# Minibinder design against a mycobacterial DUF3263 protein

A binder for this site has to cover exposed aromatic and aliphatic side chains while accommodating the aspartates, glutamates and arginines among them. Burying the nonpolar groups is favourable, but burying a charge without a partner is costly. The target is a DUF3263 domain-containing protein from Mycobacteriaceae, and the binder is a helical miniprotein of 90 residues.

Target sequence: MRLDWYDRRILEFVVACGPCSQPTDEQTFACFGISAQRVMRRLDAVIDLDDTPGLPLGELDRGLLKRARALRV

Starting binder: MSLIEEYREEGKEELKEYAKRAKKLVEKAKSNGDKELGLTADEIISNIVAGVVNNLSEFKIYKDPDLASQLEELRDELKEILKEEIDKAN

Predicted complex (target, then binder):
């Protein structure tokens, strides 16, 4: 099973920017159609998909989730 | 009314509310050659529509394969709606 492209792009965005930048609402609206705060809430929920039983993600997606999780905590 | 029809109607309403903001971004992308955002007008439209649909449907795209297929089709359908609403916005 693979992440939808929208959620993968949220993960990639966070991994690429790292923890030191705060995205603007204009940027996140253009990139994701929601506010910066909502992007971060969805990111946390997407990271939690890794812990969902019966939701077998592929190795590439699990690696991306692990990297994004490390940057959030 | 089916679940996908509910998402379609709610999605159309959200896209109408977003039309002015979306228009500004699309016009910026066309006039600046994506210098500031790094996105084309079509990418902005696709991103906004996917944001509306995916956030209305939460995580059903991962849990219900038939609904996931319909949600992907809905995202394609709603692009045309957003384009129309952008053209109508001032």
């Amino acid at each position: 099973m693979r992440l939808d492209w929208y959620d993968r792009r949220i993960l990639e965005f966070v991994v690429a920017c790292g923890p030191c930048s705060q995205p603007t609402d204009e940027q996140t609206f253009a990139c994701f159609g929601i506010s910066a705060q909502r992007v971060m809430r969805r990111l946390d929920a997407v990271i939690d998909l890794d812990d969902t039983p019966g939701l077998p993600l592929g190795e590439l997606d699990r690696g991306l989730l692990k990297r994004a999780r490390a940057l959030r905590v | 009314m089916s679940l996908i029809e509910e998402y379609r109607e709610e999605g159309k309403e959200e896209l109408k509310e977003y039309a002015k903001r979306a228009k500004k971004l699309v016009e910026k992308a066309k006039s600046n050659g994506d210098k500031e955002l790094g996105l084309t007008a079509d990418e902005i439209i696709s991103n906004i529509v996917a944001g509306v649909v995916n956030n209305l449907s939460e995580f059903k795209i991962y849990k219900d394969p038939d609904l996931a297929s319909q949600l992907e089709e809905l995202r394609d359908e709603l692009k045309e709606i957003l384009k129309e609403e952008i053209d109508k916005a001032n």

All structures here are modelled, and every effect on binding is a computed judgement of the predicted interface, with nothing measured. Each design is compared with the parent sequence, meaning the best one so far. Target residues are labelled as such, and all others belong to the binder.

At the start, helix 1 lies against target E26, F29 and A30, and helix 2 crosses target W5, Y6 and R9. Helix 3 reaches the target's N-terminus and its helix carrying R42 to L49, while helix 4 approaches target D4.

## Helix 1 and the surface around target F29

R21->L/L39->V/N55->F is a poorer predicted binder than the start. L21 still rests on target F29, and loop residue V39 keeps target A30 and C31. In helix 2, F55 packs against target R38, giving up the asparagine's hydrogen bond to target Y6 and its contact with target I34. That polar bond may matter, but the substitutions cannot be judged separately.

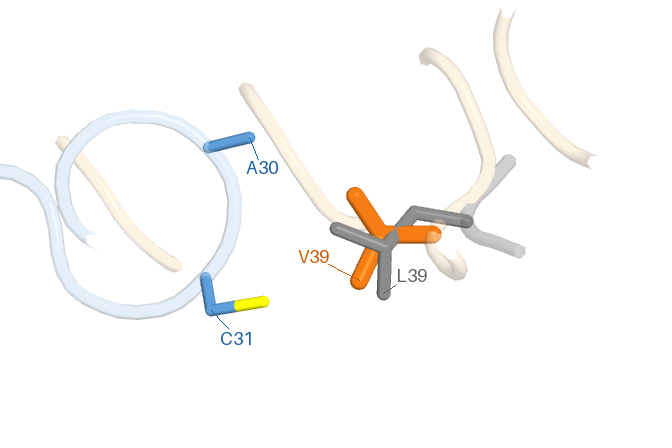
L39->V beside target A30 and C31, with the old side chain gray, the new one orange and target residues blue. Dashes in these pictures mark polar contacts in a single prediction; the discussion ignores those that don't recur across predictions.

With R21->K/L25->E/G51->L, predicted affinity falls sharply. The model finds no reliable placement for the binder, so the new contacts are unknown. Glutamate puts a negative charge where L25 covered target E26, F29 and A30, and leucine adds bulk where G51 of helix 2 skimmed target Y6 and F32. Either could be disruptive.

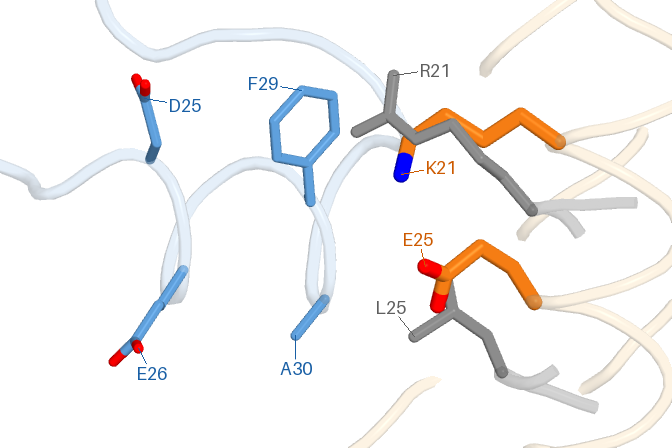
L25->E and R21->K near target D25, E26, F29 and A30.

## Helix 3, its preceding loop and the contacts flanking it

Y18->H/E58->G/F59->L is predicted to boost binding and becomes the parent sequence. H18 retains the helix 1 contact with target F29, and G58 retains the loop's backbone hydrogen bond to target R42. At position 59, phenylalanine touched target R42, A45, V46 and L49, whereas leucine touches only A45. N54 now packs on target R42, so a smaller side chain and a more flexible loop may let this region settle better.

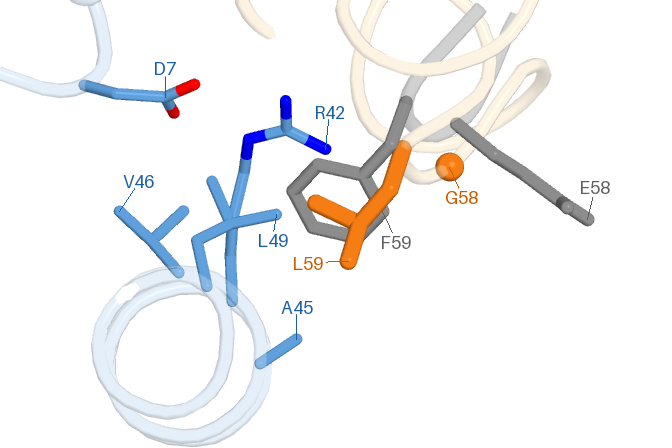
F59->L and E58->G with target D7, R42, A45, V46 and L49.

R21->L/A50->G/G58->A is far inferior by the score. L21 stays on target F29 but cannot make the arginine's hydrogen bond to the backbone of target D25. Glycine removes the methyl group that sat against target W5 and Y6, and may also destabilize helix 2. A58 keeps its backbone bond, although N54 no longer packs on target R42.

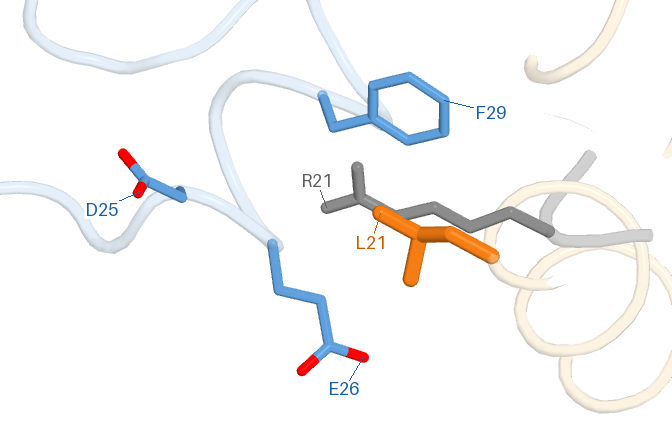
R21->L near target D25, E26 and F29.

## Helix 2 and the surface around target W5

Predicted affinity drops steeply for N47->E/A50->F/R75->H. N47 hydrogen bonds to target R9 and to the backbone of target A30 and C31. Glutamate forms a salt bridge with that arginine but loses the backbone bonds, plausibly because it has no donor group. F50 touches target Y6 without W5, and H75 in helix 4 gives up the salt bridge to target D4.

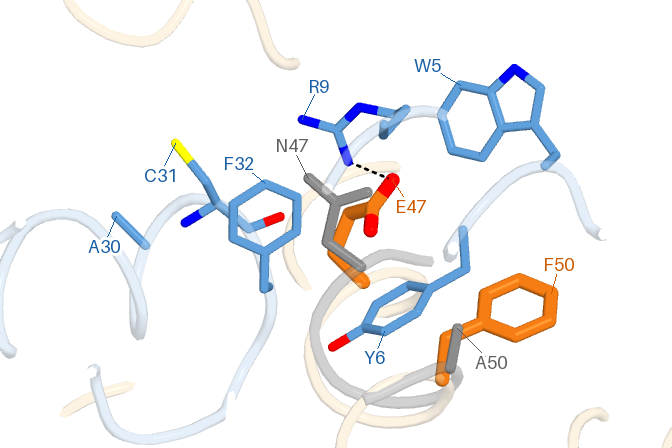
N47->E and A50->F among target W5, Y6, R9, A30, C31 and F32.

L39->V/A50->S/L59->I is predicted to diminish binding. The shorter V39 holds target A30 but loses C31, and the more polar S50 holds target Y6 but loses W5. I59 meets target A45 just as leucine did. Thinner packing, together with loss of the bridge between R75 and target D4, may explain the decline.

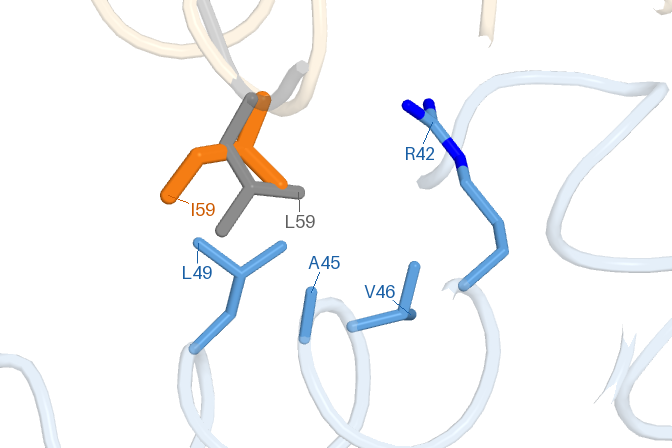
L59->I facing target R42, A45, V46 and L49.

L37->R/L39->V/A50->Q also makes a poorer predicted binder. Both loop positions disengage, 37 from target Q27 and 39 from target A30 and C31. Q50 still touches target W5 and Y6, but nearby N54 loses target Y6, perhaps because glutamine needs more room than alanine.

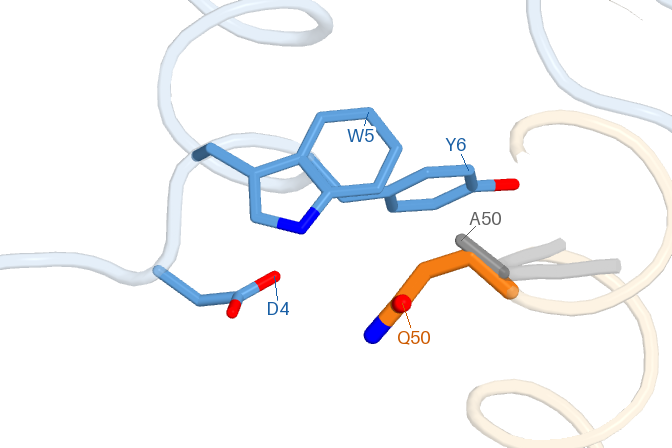
A50->Q beside target D4, W5 and Y6.

L37->Q/S46->V/I48->V leaves predicted affinity about level, and the parent sequence is kept. Q37 trades target Q27 for A30. V46 packs on target W5 as serine did, and V48 preserves isoleucine's contacts with target F29 and G33. These positions appear to have some latitude.

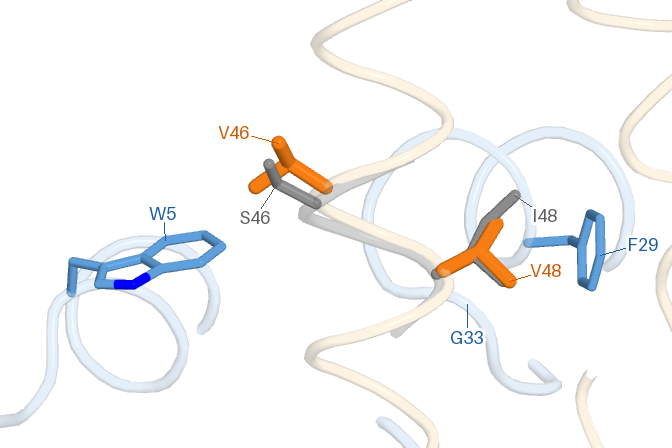
I48->V and S46->V with target W5, F29 and G33.

## Positions outside the interface

E10->Q/D34->N/L82->F is superior by the score and is carried forward as the parent sequence. These positions lie in helix 1, a loop and helix 4, and none contacts the target consistently before or after. R21 does gain a salt bridge with target E26. Removing two negative charges might ease the approach to acidic target residues, and F82 might alter the binder's own packing, but the contacts do not establish a cause.

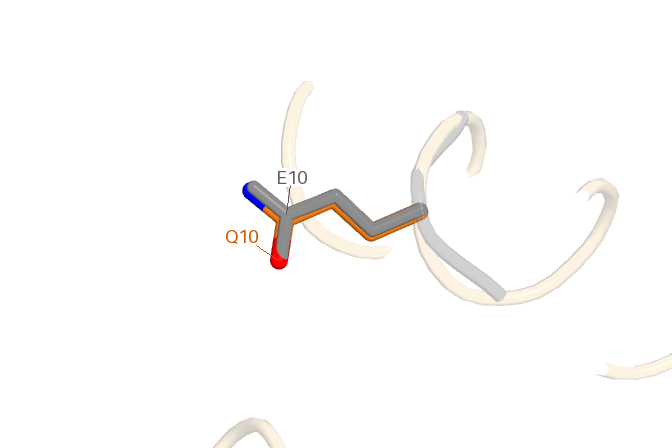
E10->Q, with no target residue close enough to be drawn.

## The polar contacts and their neighbours

Predicted affinity falls with I44->V/N47->H/R75->K. Position 44 in helix 2 only grazes target A30 in either form, and K75 preserves the bridge to target D4. H47 packs on target W5 and still bonds to target R9 and the C31 backbone, but misses the A30 backbone. R21 also loses its bonds to target D25 and E26, suggesting that the change spreads to helix 1.

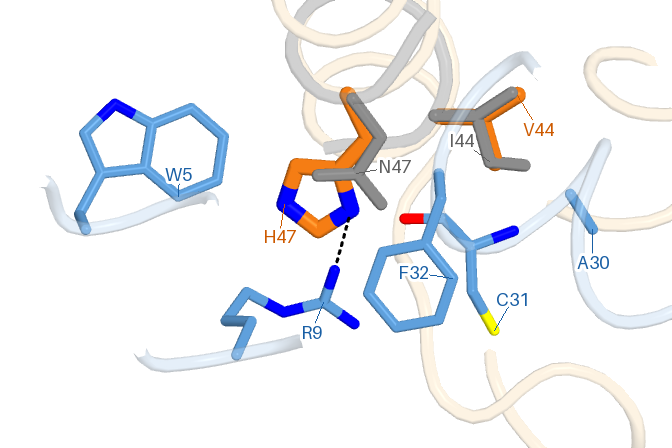
N47->H and I44->V near target W5, R9, A30, C31 and F32.

R21->L/L25->A/N47->S is a much poorer predicted binder. L21 and A25 touch only target F29, abandoning target D25, E26 and A30. S47 keeps the bond to target R9 but switches its backbone partner from target A30 and C31 to F32. H18 and I48 both come off target F29, so the whole patch seems to loosen.

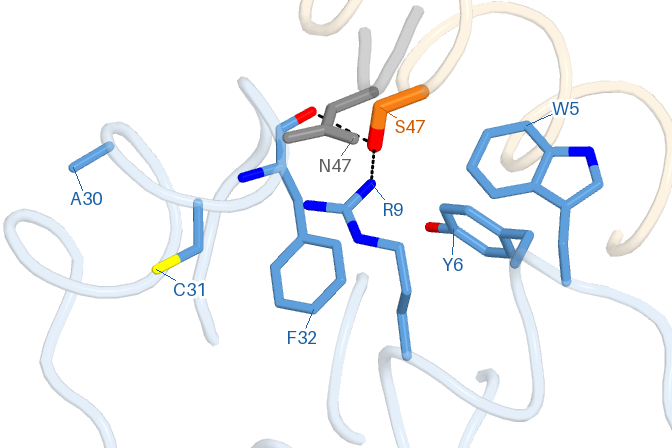
N47->S among target W5, Y6, R9, A30, C31 and F32.

A22->K/N55->F/Y62->L is predicted to diminish binding severely. No dependable complex emerges, which leaves only the old contacts to reason from. Y62 in helix 3 packs on target M1, L3, D7 and L49 and hydrogen bonds to target D7 and the D4 backbone. Leucine offers neither its ring nor its hydroxyl. Added bulk could also hurt at 22, beside target F29, or at 55, beside target I34 and R38.

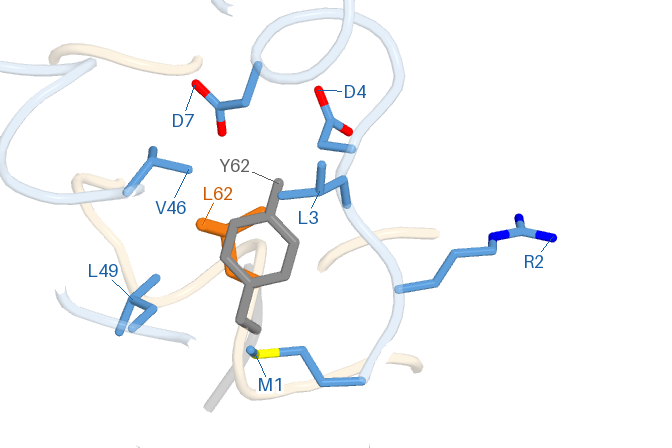
Y62->L with target M1, L3, D4, D7, V46 and L49.

By the score, R21->K/I44->Q/S46->G is markedly inferior. Lysine keeps the charge and the contact with target F29, yet makes neither of arginine's bonds to target D25 and E26. Q44 and G46 remain marginal to target A30 and W5, though glycine may weaken helix 2. L39 and N47 both lose their hold on target A30.

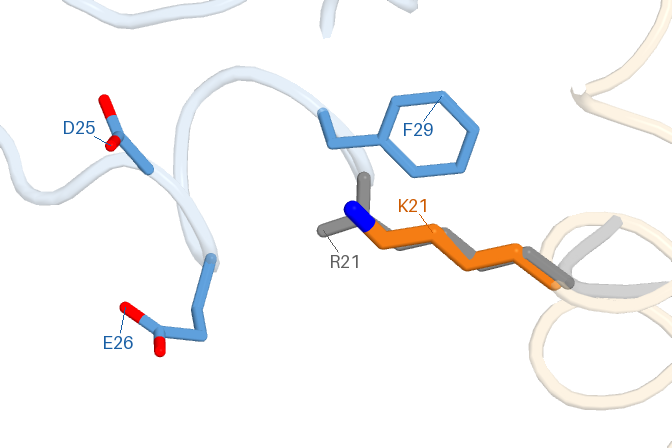
R21->K near target D25, E26 and F29.

R21->K/L37->A/K60->F lowers predicted affinity. K21 again touches only target F29, which suggests that arginine's longer reach and multiple hydrogen bond donors matter beyond its charge. A37 loses target Q27, and position 60 in helix 3 stays clear of the target. The drop is smaller than in the previous design, so the accompanying substitutions evidently count too.

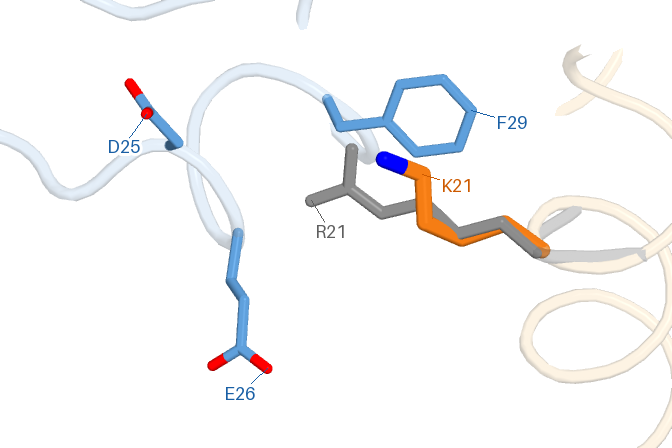
R21->K shown against target D25, E26 and F29.

## The nonpolar patches and target D4

R21->Y/L25->E/L59->Y brings a large fall in predicted affinity. Y59 adds packing on target L49 and a hydrogen bond to the backbone of target A45. In helix 1, however, Y21 swaps the bonds to target D25 and E26 for contact with target G33, and E25 only brushes target F29. Losses on this partly acidic, partly nonpolar patch probably outweigh any gain at 59.

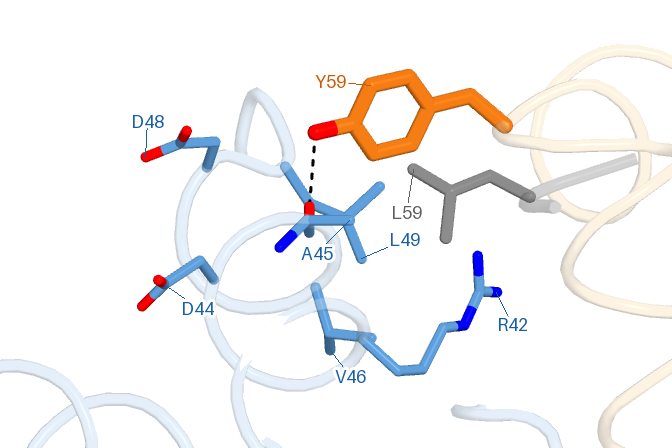
L59->Y facing target R42, A45, V46, D48 and L49.

A22->M/I48->V/R75->M is predicted to bind far less well. M22 gets no more purchase on target F29 than alanine did, V48 keeps target G33 but loses F29, and uncharged M75 cannot pair with target D4. R21 also loses its polar bonds. Since V48 was tolerated in an earlier combination, suspicion falls more on the two methionines.

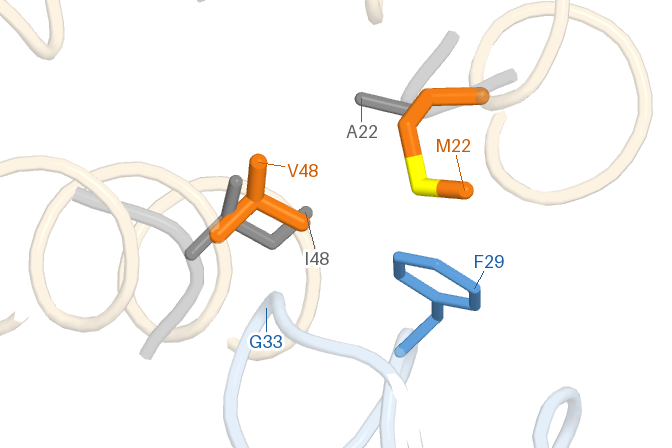
I48->V and A22->M beside target F29 and G33.

L25->R/N54->D/R75->M is a far poorer predicted binder. The model cannot place it with confidence. N54 in helix 2 had hydrogen bonded to target D4, so aspartate would set like charges together just as M75 removes the neighbouring positive charge. Arginine at 25 also replaces the leucine covering target F29 and A30.

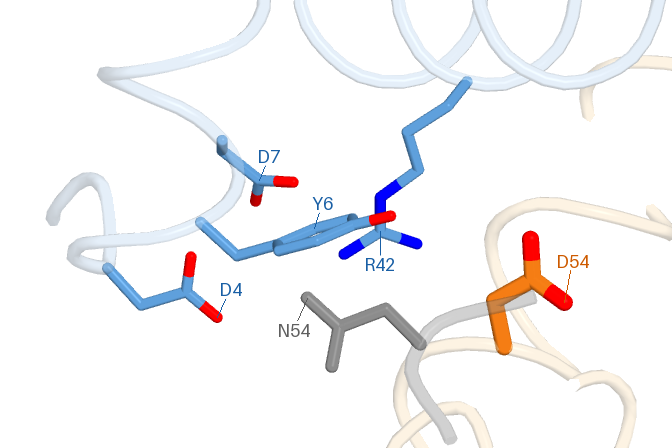
N54->D with target D4, Y6, D7 and R42.

## The resulting interface

The best design combines Y18->H/E58->G/F59->L with E10->Q/D34->N/L82->F. It is a much better predicted binder than the start, and its interface is modelled with confidence.

Final binder: MSLIEEYREQGKEELKEHAKRAKKLVEKAKSNGNKELGLTADEIISNIVAGVVNNLSGLKIYKDPDLASQLEELRDELKEIFKEEIDKAN

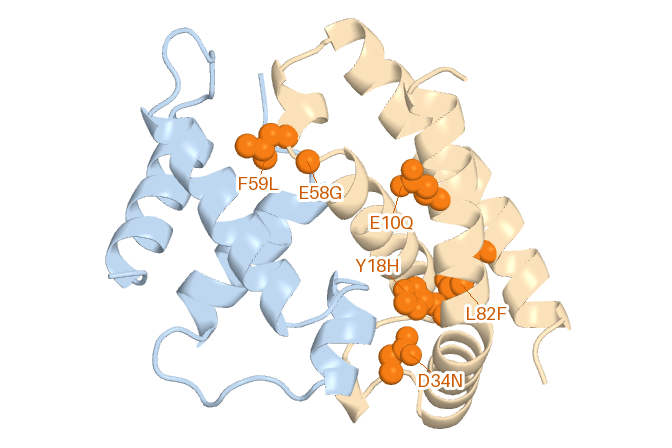
The whole final complex, with the target pale blue, the binder pale orange and side chains that differ from the start as orange spheres.

Every design changes several residues at once, so preferences at single positions are inferences. Around target F29, A30 and C31, the predictions favor leucine at 25 and 39, a branched nonpolar residue at 48, and arginine at 21 to reach target D25 and E26. In helix 2 they favor asparagine at 47, linking target R9 with the A30 and C31 backbone, and alanine at 50 against target W5 and Y6.

Around target D4, the favored set is a neutral hydrogen bond donor at 54, tyrosine at 62 and a positive residue at 75, with arginine in the best design. Glycine at 58 and leucine at 59 work together beside target R42 and A45. The predictions argue against charge at 25, acids at 47 or 54, anything larger or smaller than alanine at 50, and giving up the polar bonds of 21 and 75 for nonpolar bulk.